The starting design was a 75-residue minibinder that laid one face of its β-sheet, with neighboring loops, against a cysteine dioxygenase from Streptomyces.

Target sequence: MNSDSDLQIAGDIFEVTHLLQPPREHPATVAEFVGLARAVAADRDQWAPLVEYDATTRWYHRLRTGPGYEVWLLSWLPGQGSGRHDHGRSSGVLTVLDGELTEHSTSGSRLLTSGTQRVFAPGYVHEVTNDALTPAVSLHVYFPGLTDMPMHPRARARHEGAPAAQRAATHP

Starting binder sequence: MKFVAKFKDISIYLNESTNIYAFKFPNGLYLYISLDTGNKAFFDSKNPKVFDKPKGMSDEELDELIKEGIKEAKQ

Here is the predicted structure of the unmutated complex.
């Protein structure tokens, strides 16, 4: 019985393999969305010319919409932040493209340097800030695409009463 | 960041959680000042890069601008 090694010797199959390459499928798994984010990040000509800045809030731009996902590009001037939030039903991949960001959660704070990726499950509560004196740029993949982003303001009241339901954003 | 003052043609913003002021100039320059460290940096949003000080501005002009802007922002 011939092995798969013997099939490689039939190198004619390699040419047929090129023709049999499956159609490009859209990403559907966490690993595929991490890979998508990496591929977009690596192609700076695709995103870097689009980056703008806003002094009053983070700048954001929806770079791509695909089946079951969205890709967003954000810039963060020093001192800007997301506020404490989650992503509703969406999972997310955050990739730092330039500069650095700090992620705050119940488990503490984490520095996210350029090239760092973070994956978030649905309902994960965090806040992201730019604590540095240089601008940051980040890429966000949401799957499914973001339909709301519930805010969780820090409890400033005397009692621990649950915050009232907040108006959800449709952007990161 | 929260808008906290306008000084001359400069809009001044503060993020209280990071203690960073942003001075937004009309020409697309931003001056960031960390209250925690005293460090500062300029950013040109139209040609993205960070630098110490614009050409033609003396150190004394910069220091006075910062002092006056922060004073206005704290009122």

Binder residues Tyr30, Tyr32, Phe43 and Pro48 together covered a largely hydrophobic patch formed by the target's Tyr53, Ala55, Leu77, Pro78 and Pro135. Nearby, binder Ile20 lay against target Pro78, Gly79, Asp131 and Leu133, and binder Asn15 hydrogen-bonded to the Gly79 backbone.

All structures and effects described here came from computational prediction, and none was measured. Each variant carried binder mutations and was compared with the template, the best design up to that point.

## Variant 1

Lys24Phe, Tyr32Val and Asn39Tyr together ranked worse than the starting design. Lys24 had rested on target Ala55, and Tyr32 on target Leu77 and Pro78. Valine may have been too short to cover that surface, but the variant had no reliable pose in which to check.

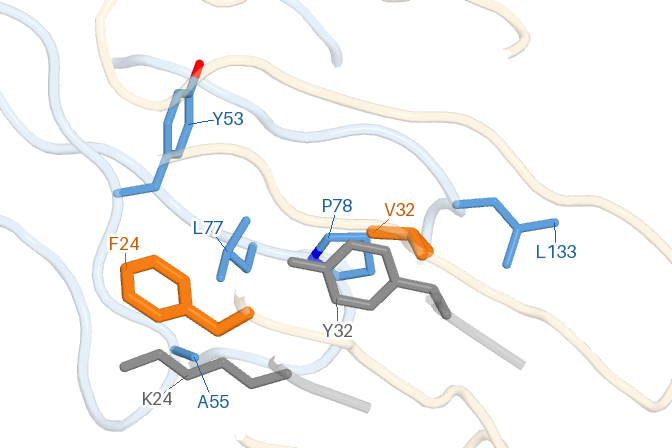
Tyr32Val and Lys24Phe near target Ala55, Leu77 and Pro78, with old side chains in gray, new ones in orange and target residues in blue. Only one of the repeated predictions is pictured each time, with dashes for its possible hydrogen bonds; only those that persist from model to model count as bonds in the text.

## Variant 2

Met1Asn, Tyr13Gln and Thr18Lys left predicted affinity about the same. Lys18 formed a salt bridge with target Asp131, while Asn1 let go of target Gly79 and Gln80, and Gln13 only grazed target Ala55. The new charge pair may have offset the lost packing. The template was unchanged.

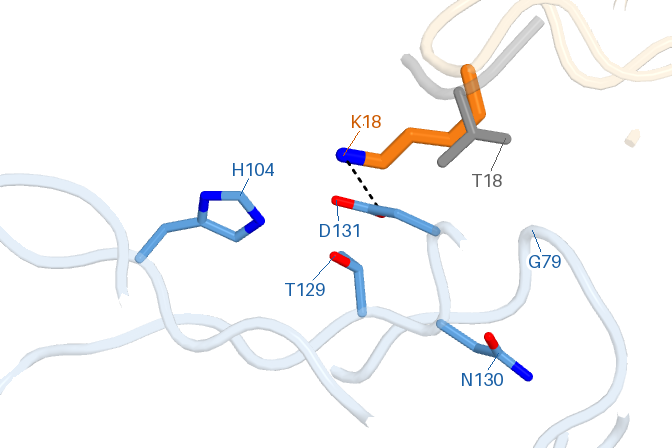
Thr18Lys beside target Gly79, Thr129 and Asp131.

## Variant 3

Asn39Glu, Ala41Lys and Pro48Phe were predicted to strengthen binding greatly. Lys41 packed against target Leu133, which alanine had hardly reached, and Phe48 replaced proline against target Tyr53. Glu39 stayed peripheral, while binder Thr18 gained a hydrogen bond to the target's Gly79 backbone. A longer chain and an aromatic ring plausibly covered more hydrophobic surface, though their shares could not be separated. This became the template.

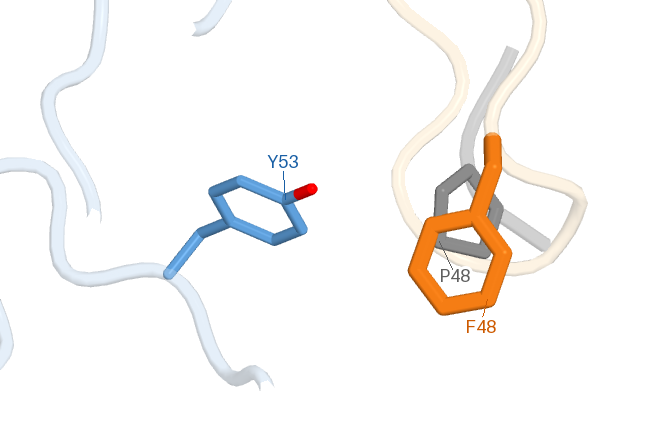
Pro48Phe next to target Tyr53.

## Variant 4

Phe43Asp alone ranked far worse, and no dependable complex was modelled. Phe43 had sat among target Tyr53, Leu77 and Pro135. A carboxylate there would probably have to shed water without finding a compensating partner.

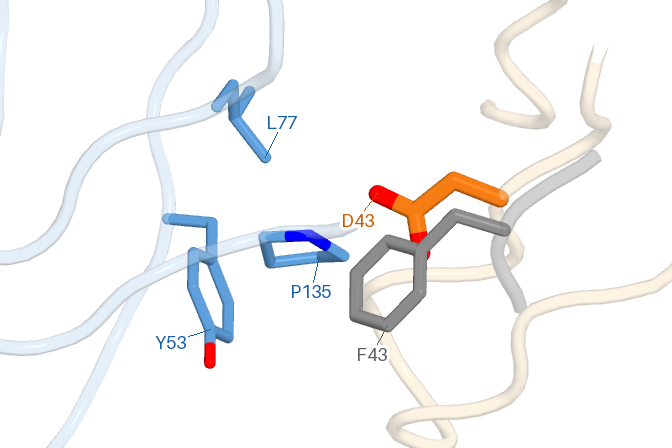
Phe43Asp among target Tyr53, Leu77 and Pro135.

## Variant 5

Predicted affinity was lower with Met1Ile. Isoleucine kept target Gln80 but exchanged Gly79 for Thr56. Binder Thr18 lost its hydrogen bond to Gly79, and binder Ile20 also slipped off that glycine, suggesting that the branched side chain disturbed the fit along this loop.

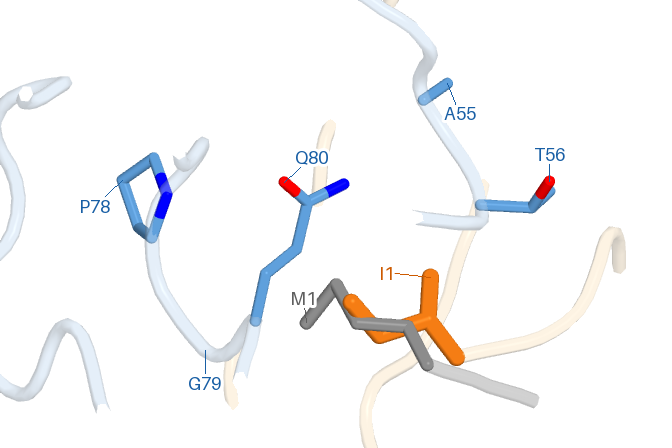
Met1Ile near target Thr56, Gly79 and Gln80.

## Variant 6

The combination of Tyr30Phe, Ser34Asp and Lys41Val was computed to be highly unfavorable, with no trustworthy pose. Tyr30 had covered target Ala55 and Leu77, while Ser34 and Lys41 had met target Leu133. Placing a charge beside that leucine, or shortening the chain over it, could have been costly.

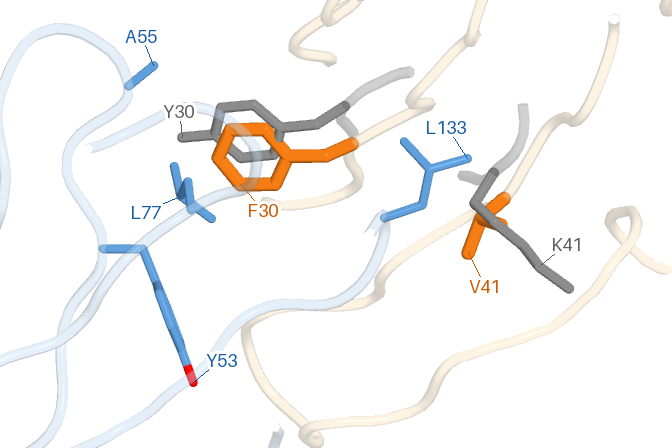
Tyr30Phe and Lys41Val with target Ala55, Leu77 and Leu133.

## Variant 7

Tyr30Phe, Lys41Val and Phe43Tyr were expected to hurt binding badly. The binder could not be placed with confidence. Tyrosine would add a hydroxyl to the nonpolar site by target Leu77 and Pro135, but the two mutations shared with variant 6 were also possible causes.

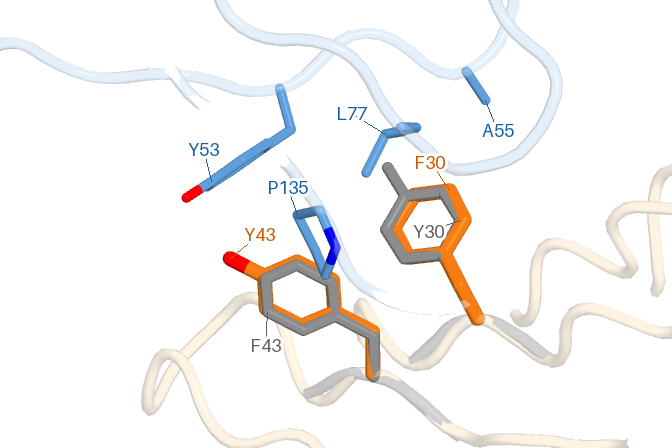
Phe43Tyr and Tyr30Phe, overlaid on the template's pose, near target Tyr53, Ala55, Leu77 and Pro135.

## Variant 8

With Thr18Asn, Ile20Ser and Tyr32Met, the ranking scarcely moved. Ser20 gave up isoleucine's packing, Asn18 lost the hydrogen bond to target Gly79, and Met32 lay on target Pro78 and Leu133. The binder shifted, forming a backbone hydrogen bond between its Met1 and target Ala55. That rearrangement may have compensated, but the template was retained.

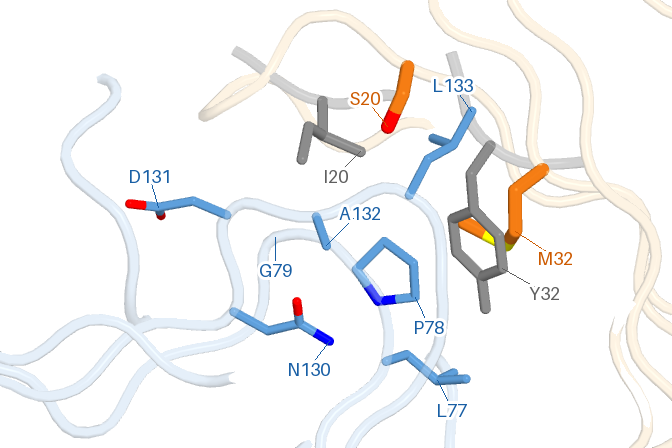
Ile20Ser and Tyr32Met around target Leu77, Pro78, Gly79 and Leu133.

## Variant 9

Thr18His, Glu39Phe and Phe43Trp ranked far worse and yielded no credible docking. All three added bulk. Histidine may have crowded target Gly79, where threonine had hydrogen-bonded, or tryptophan may have overfilled the space by target Pro135.

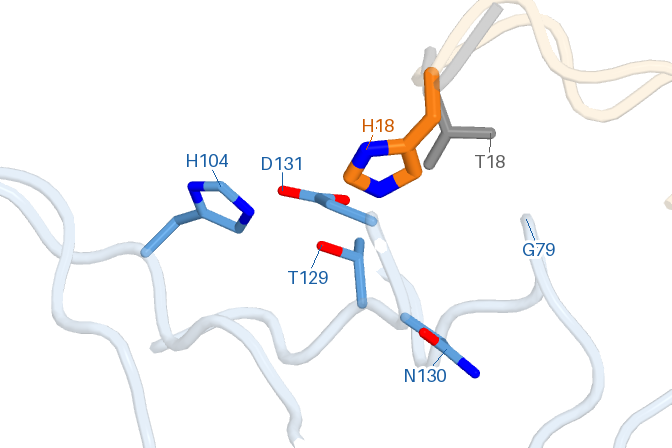
Thr18His, overlaid on the template's pose, near target Gly79, Thr129 and Asp131.

## Variant 10

Phe43Leu by itself gave a much higher predicted affinity. Leucine kept target Pro135 but no longer reached Tyr53 or Leu77. Binder Phe48 picked up Leu77, and binder Ser17 gained a hydrogen bond to target Glu127, although some packing around target Thr56, Gly79 and Gln80 was lost. A smaller hydrophobic side chain apparently let the binder settle differently. The mutation was carried forward.

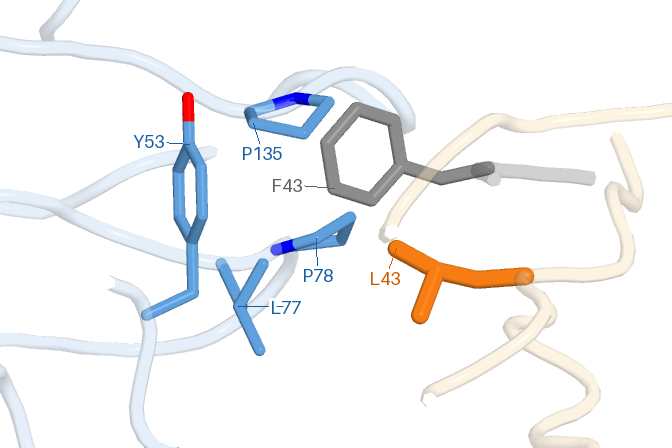
Phe43Leu among target Tyr53, Leu77, Pro78 and Pro135.

## Variant 11

Asn15Gln, Leu43Val and Phe48His were predicted to weaken binding sharply. The pose became uncertain, leaving several explanations open. Glutamine might overshoot the target's Gly79 backbone, valine might fall short of Pro135, and histidine is a more polar partner for Tyr53 and Leu77.

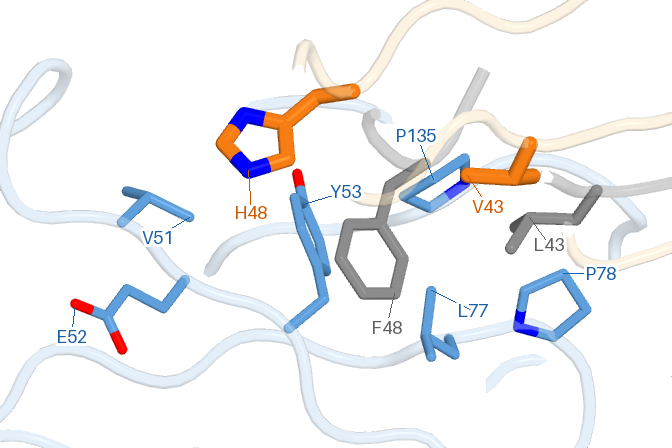
Phe48His and Leu43Val near target Tyr53, Leu77 and Pro135.

## Variant 12

Leu29Thr was computed to be about neutral and was not kept. Neither side chain made steady contact with the target, consistent with a position outside the binding face.

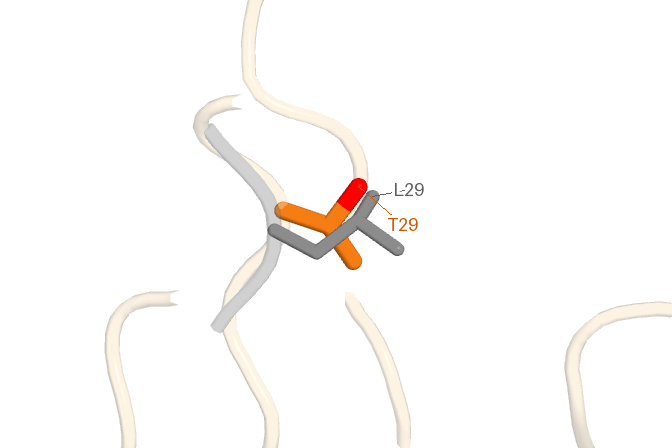
Leu29Thr, with no target residue close enough to draw.

## Variant 13

Ser34Lys, Glu39Ala and Lys40Gln ranked far below the template, without a convincing pose. The original residues had only brushed target Leu133, so lost contacts did not explain the drop. Crowding by the longer Lys34 was one possibility.

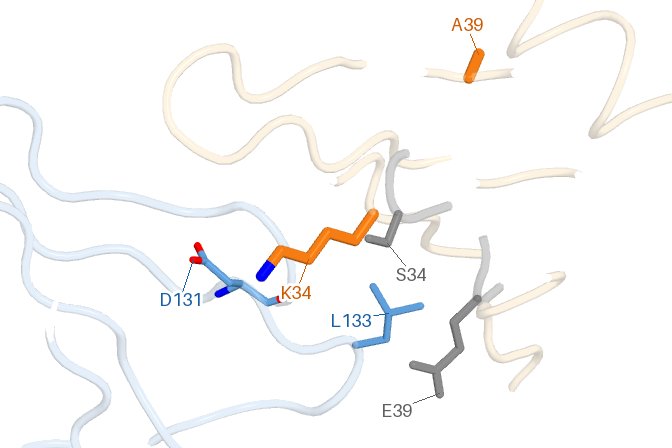
Ser34Lys and Glu39Ala, overlaid on the template's pose, near target Asp131 and Leu133.

## Variant 14

Predicted affinity was much lower with Thr18Ser, Leu29Ile and Lys41Val. Serine, lacking threonine's methyl group, lost the packing on target Thr129 and only skimmed Gly79. The bond from binder Ser17 to target Glu127 disappeared. Ile29 stayed off the interface and Val41 still touched target Leu133, although every variant carrying Lys41Val had ranked far worse.

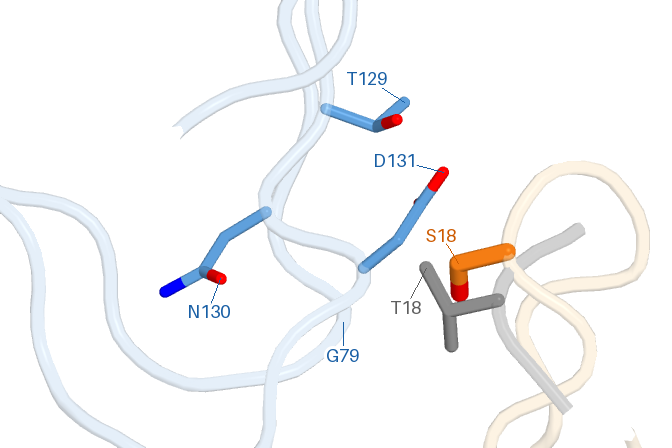
Thr18Ser beside target Gly79, Thr129 and Asp131.

## Variant 15

Asn47Asp, Phe51Val and Glu72Ala were expected to help binding. Asp47 lightly touched target Tyr53, the other two made no lasting target contact, and binder Leu43 gained packing on target Pro78. These modest changes did not clearly explain the gain, which may have been indirect. All three mutations entered the template.

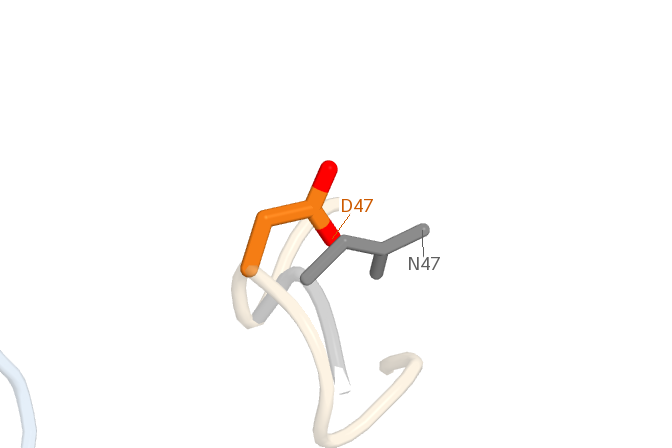
Asn47Asp, with no target residue near enough to be shown.

## Variant 16

Glu39Asp, Lys40Arg and Phe48Trp ranked level with the template, which stayed in place. The first two preserved their charges at the rim, near target Leu133. Trp48 kept target Tyr53 and Leu77 and added Ala55, so a larger ring seemed to fit without evident benefit.

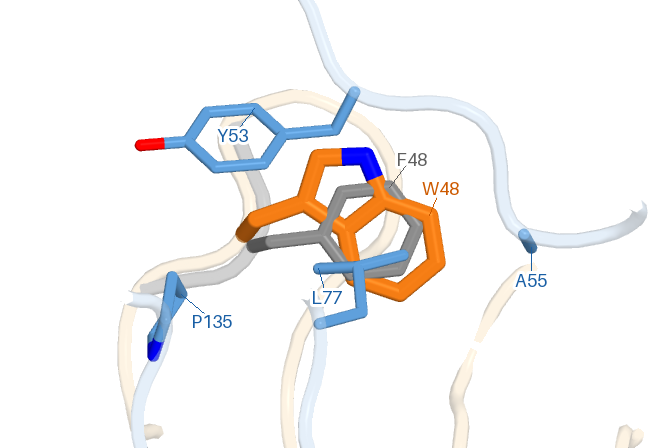
Phe48Trp with target Tyr53, Ala55 and Leu77.

## Variant 17

Asn15Trp, Ile20Leu and Tyr30His were computed to be unfavorable. Trp15 lay on target Gly79 and Gln80 but lost asparagine's hydrogen bond. Leu20 no longer reached target Gly79 or Asp131, His30 hardly met target Ala55, and binder Ser17 lost its bond to target Glu127. Added bulk apparently could not replace these interactions.

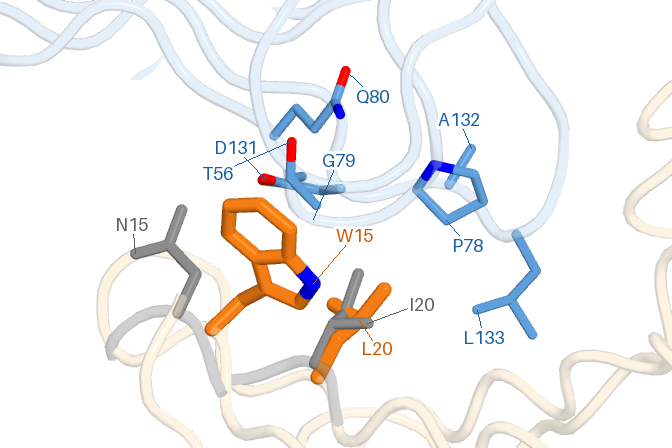
Ile20Leu and Asn15Trp near target Pro78, Gly79, Gln80 and Leu133.

## Variant 18

Tyr30Phe alone made no appreciable difference to predicted binding and was not adopted. Phenylalanine packed on target Ala55 as tyrosine had, so the hydroxyl appeared dispensable. This pointed toward the other mutations in variants 6 and 7, though those had used an earlier template.

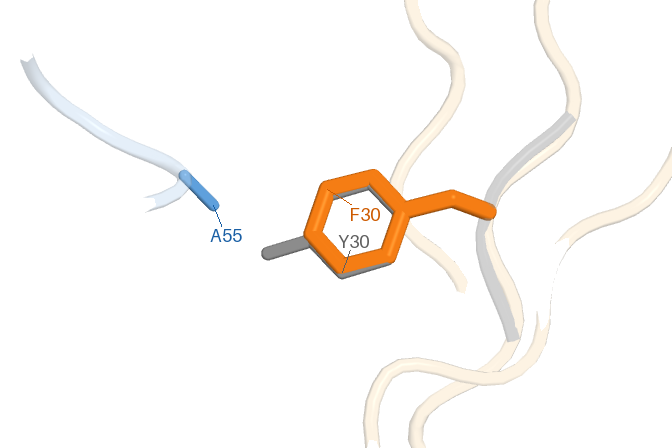
Tyr30Phe against target Ala55.

## The resulting design

Variant 15 was the best overall, ranking far better than the start with a confidently predicted interface. It carried Asn39Glu, Ala41Lys, Phe43Leu, Asn47Asp, Pro48Phe, Phe51Val and Glu72Ala.

Final binder sequence: MKFVAKFKDISIYLNESTNIYAFKFPNGLYLYISLDTGEKKFLDSKDFKVVDKPKGMSDEELDELIKEGIKAAKQ

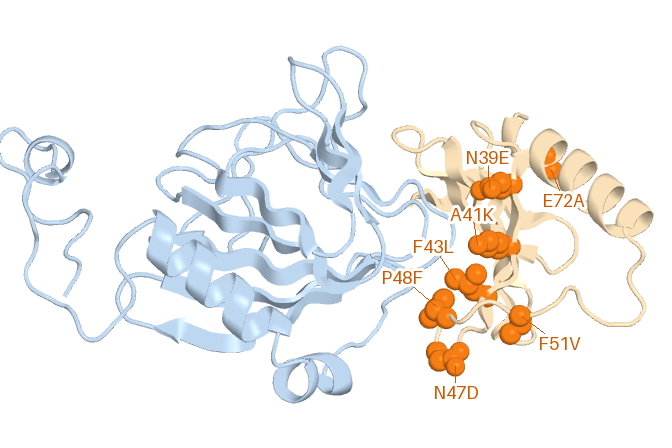
The final complex, with the target in pale blue, the binder in pale orange and side chains that differ from the start as orange spheres.

The predictions favored hydrophobic cover of fitting size over the target's central patch. The clearest preference was leucine at binder position 43, against target Pro78 and Pro135. Phenylalanine or tryptophan suited position 48, over target Tyr53 and Leu77, and tyrosine or phenylalanine suited position 30, over target Ala55. Binder Tyr32 and Ile20 covered target Pro78, and the long chain of binder Lys41 lay on target Leu133.

Along the polar edge, the favored design used small hydrogen-bonding side chains: binder Asn15 and Thr18 for the target's Gly79 backbone, and binder Ser17 for target Glu127. A shifted pose nevertheless tolerated replacing Thr18, Ile20 and Tyr32 together.

The predictions argued most directly against aspartate at binder position 43 and isoleucine at position 1. Valine at 41, charged residues at 34, and tyrosine, tryptophan or valine at 43 also looked worth avoiding, though each appeared only alongside other mutations.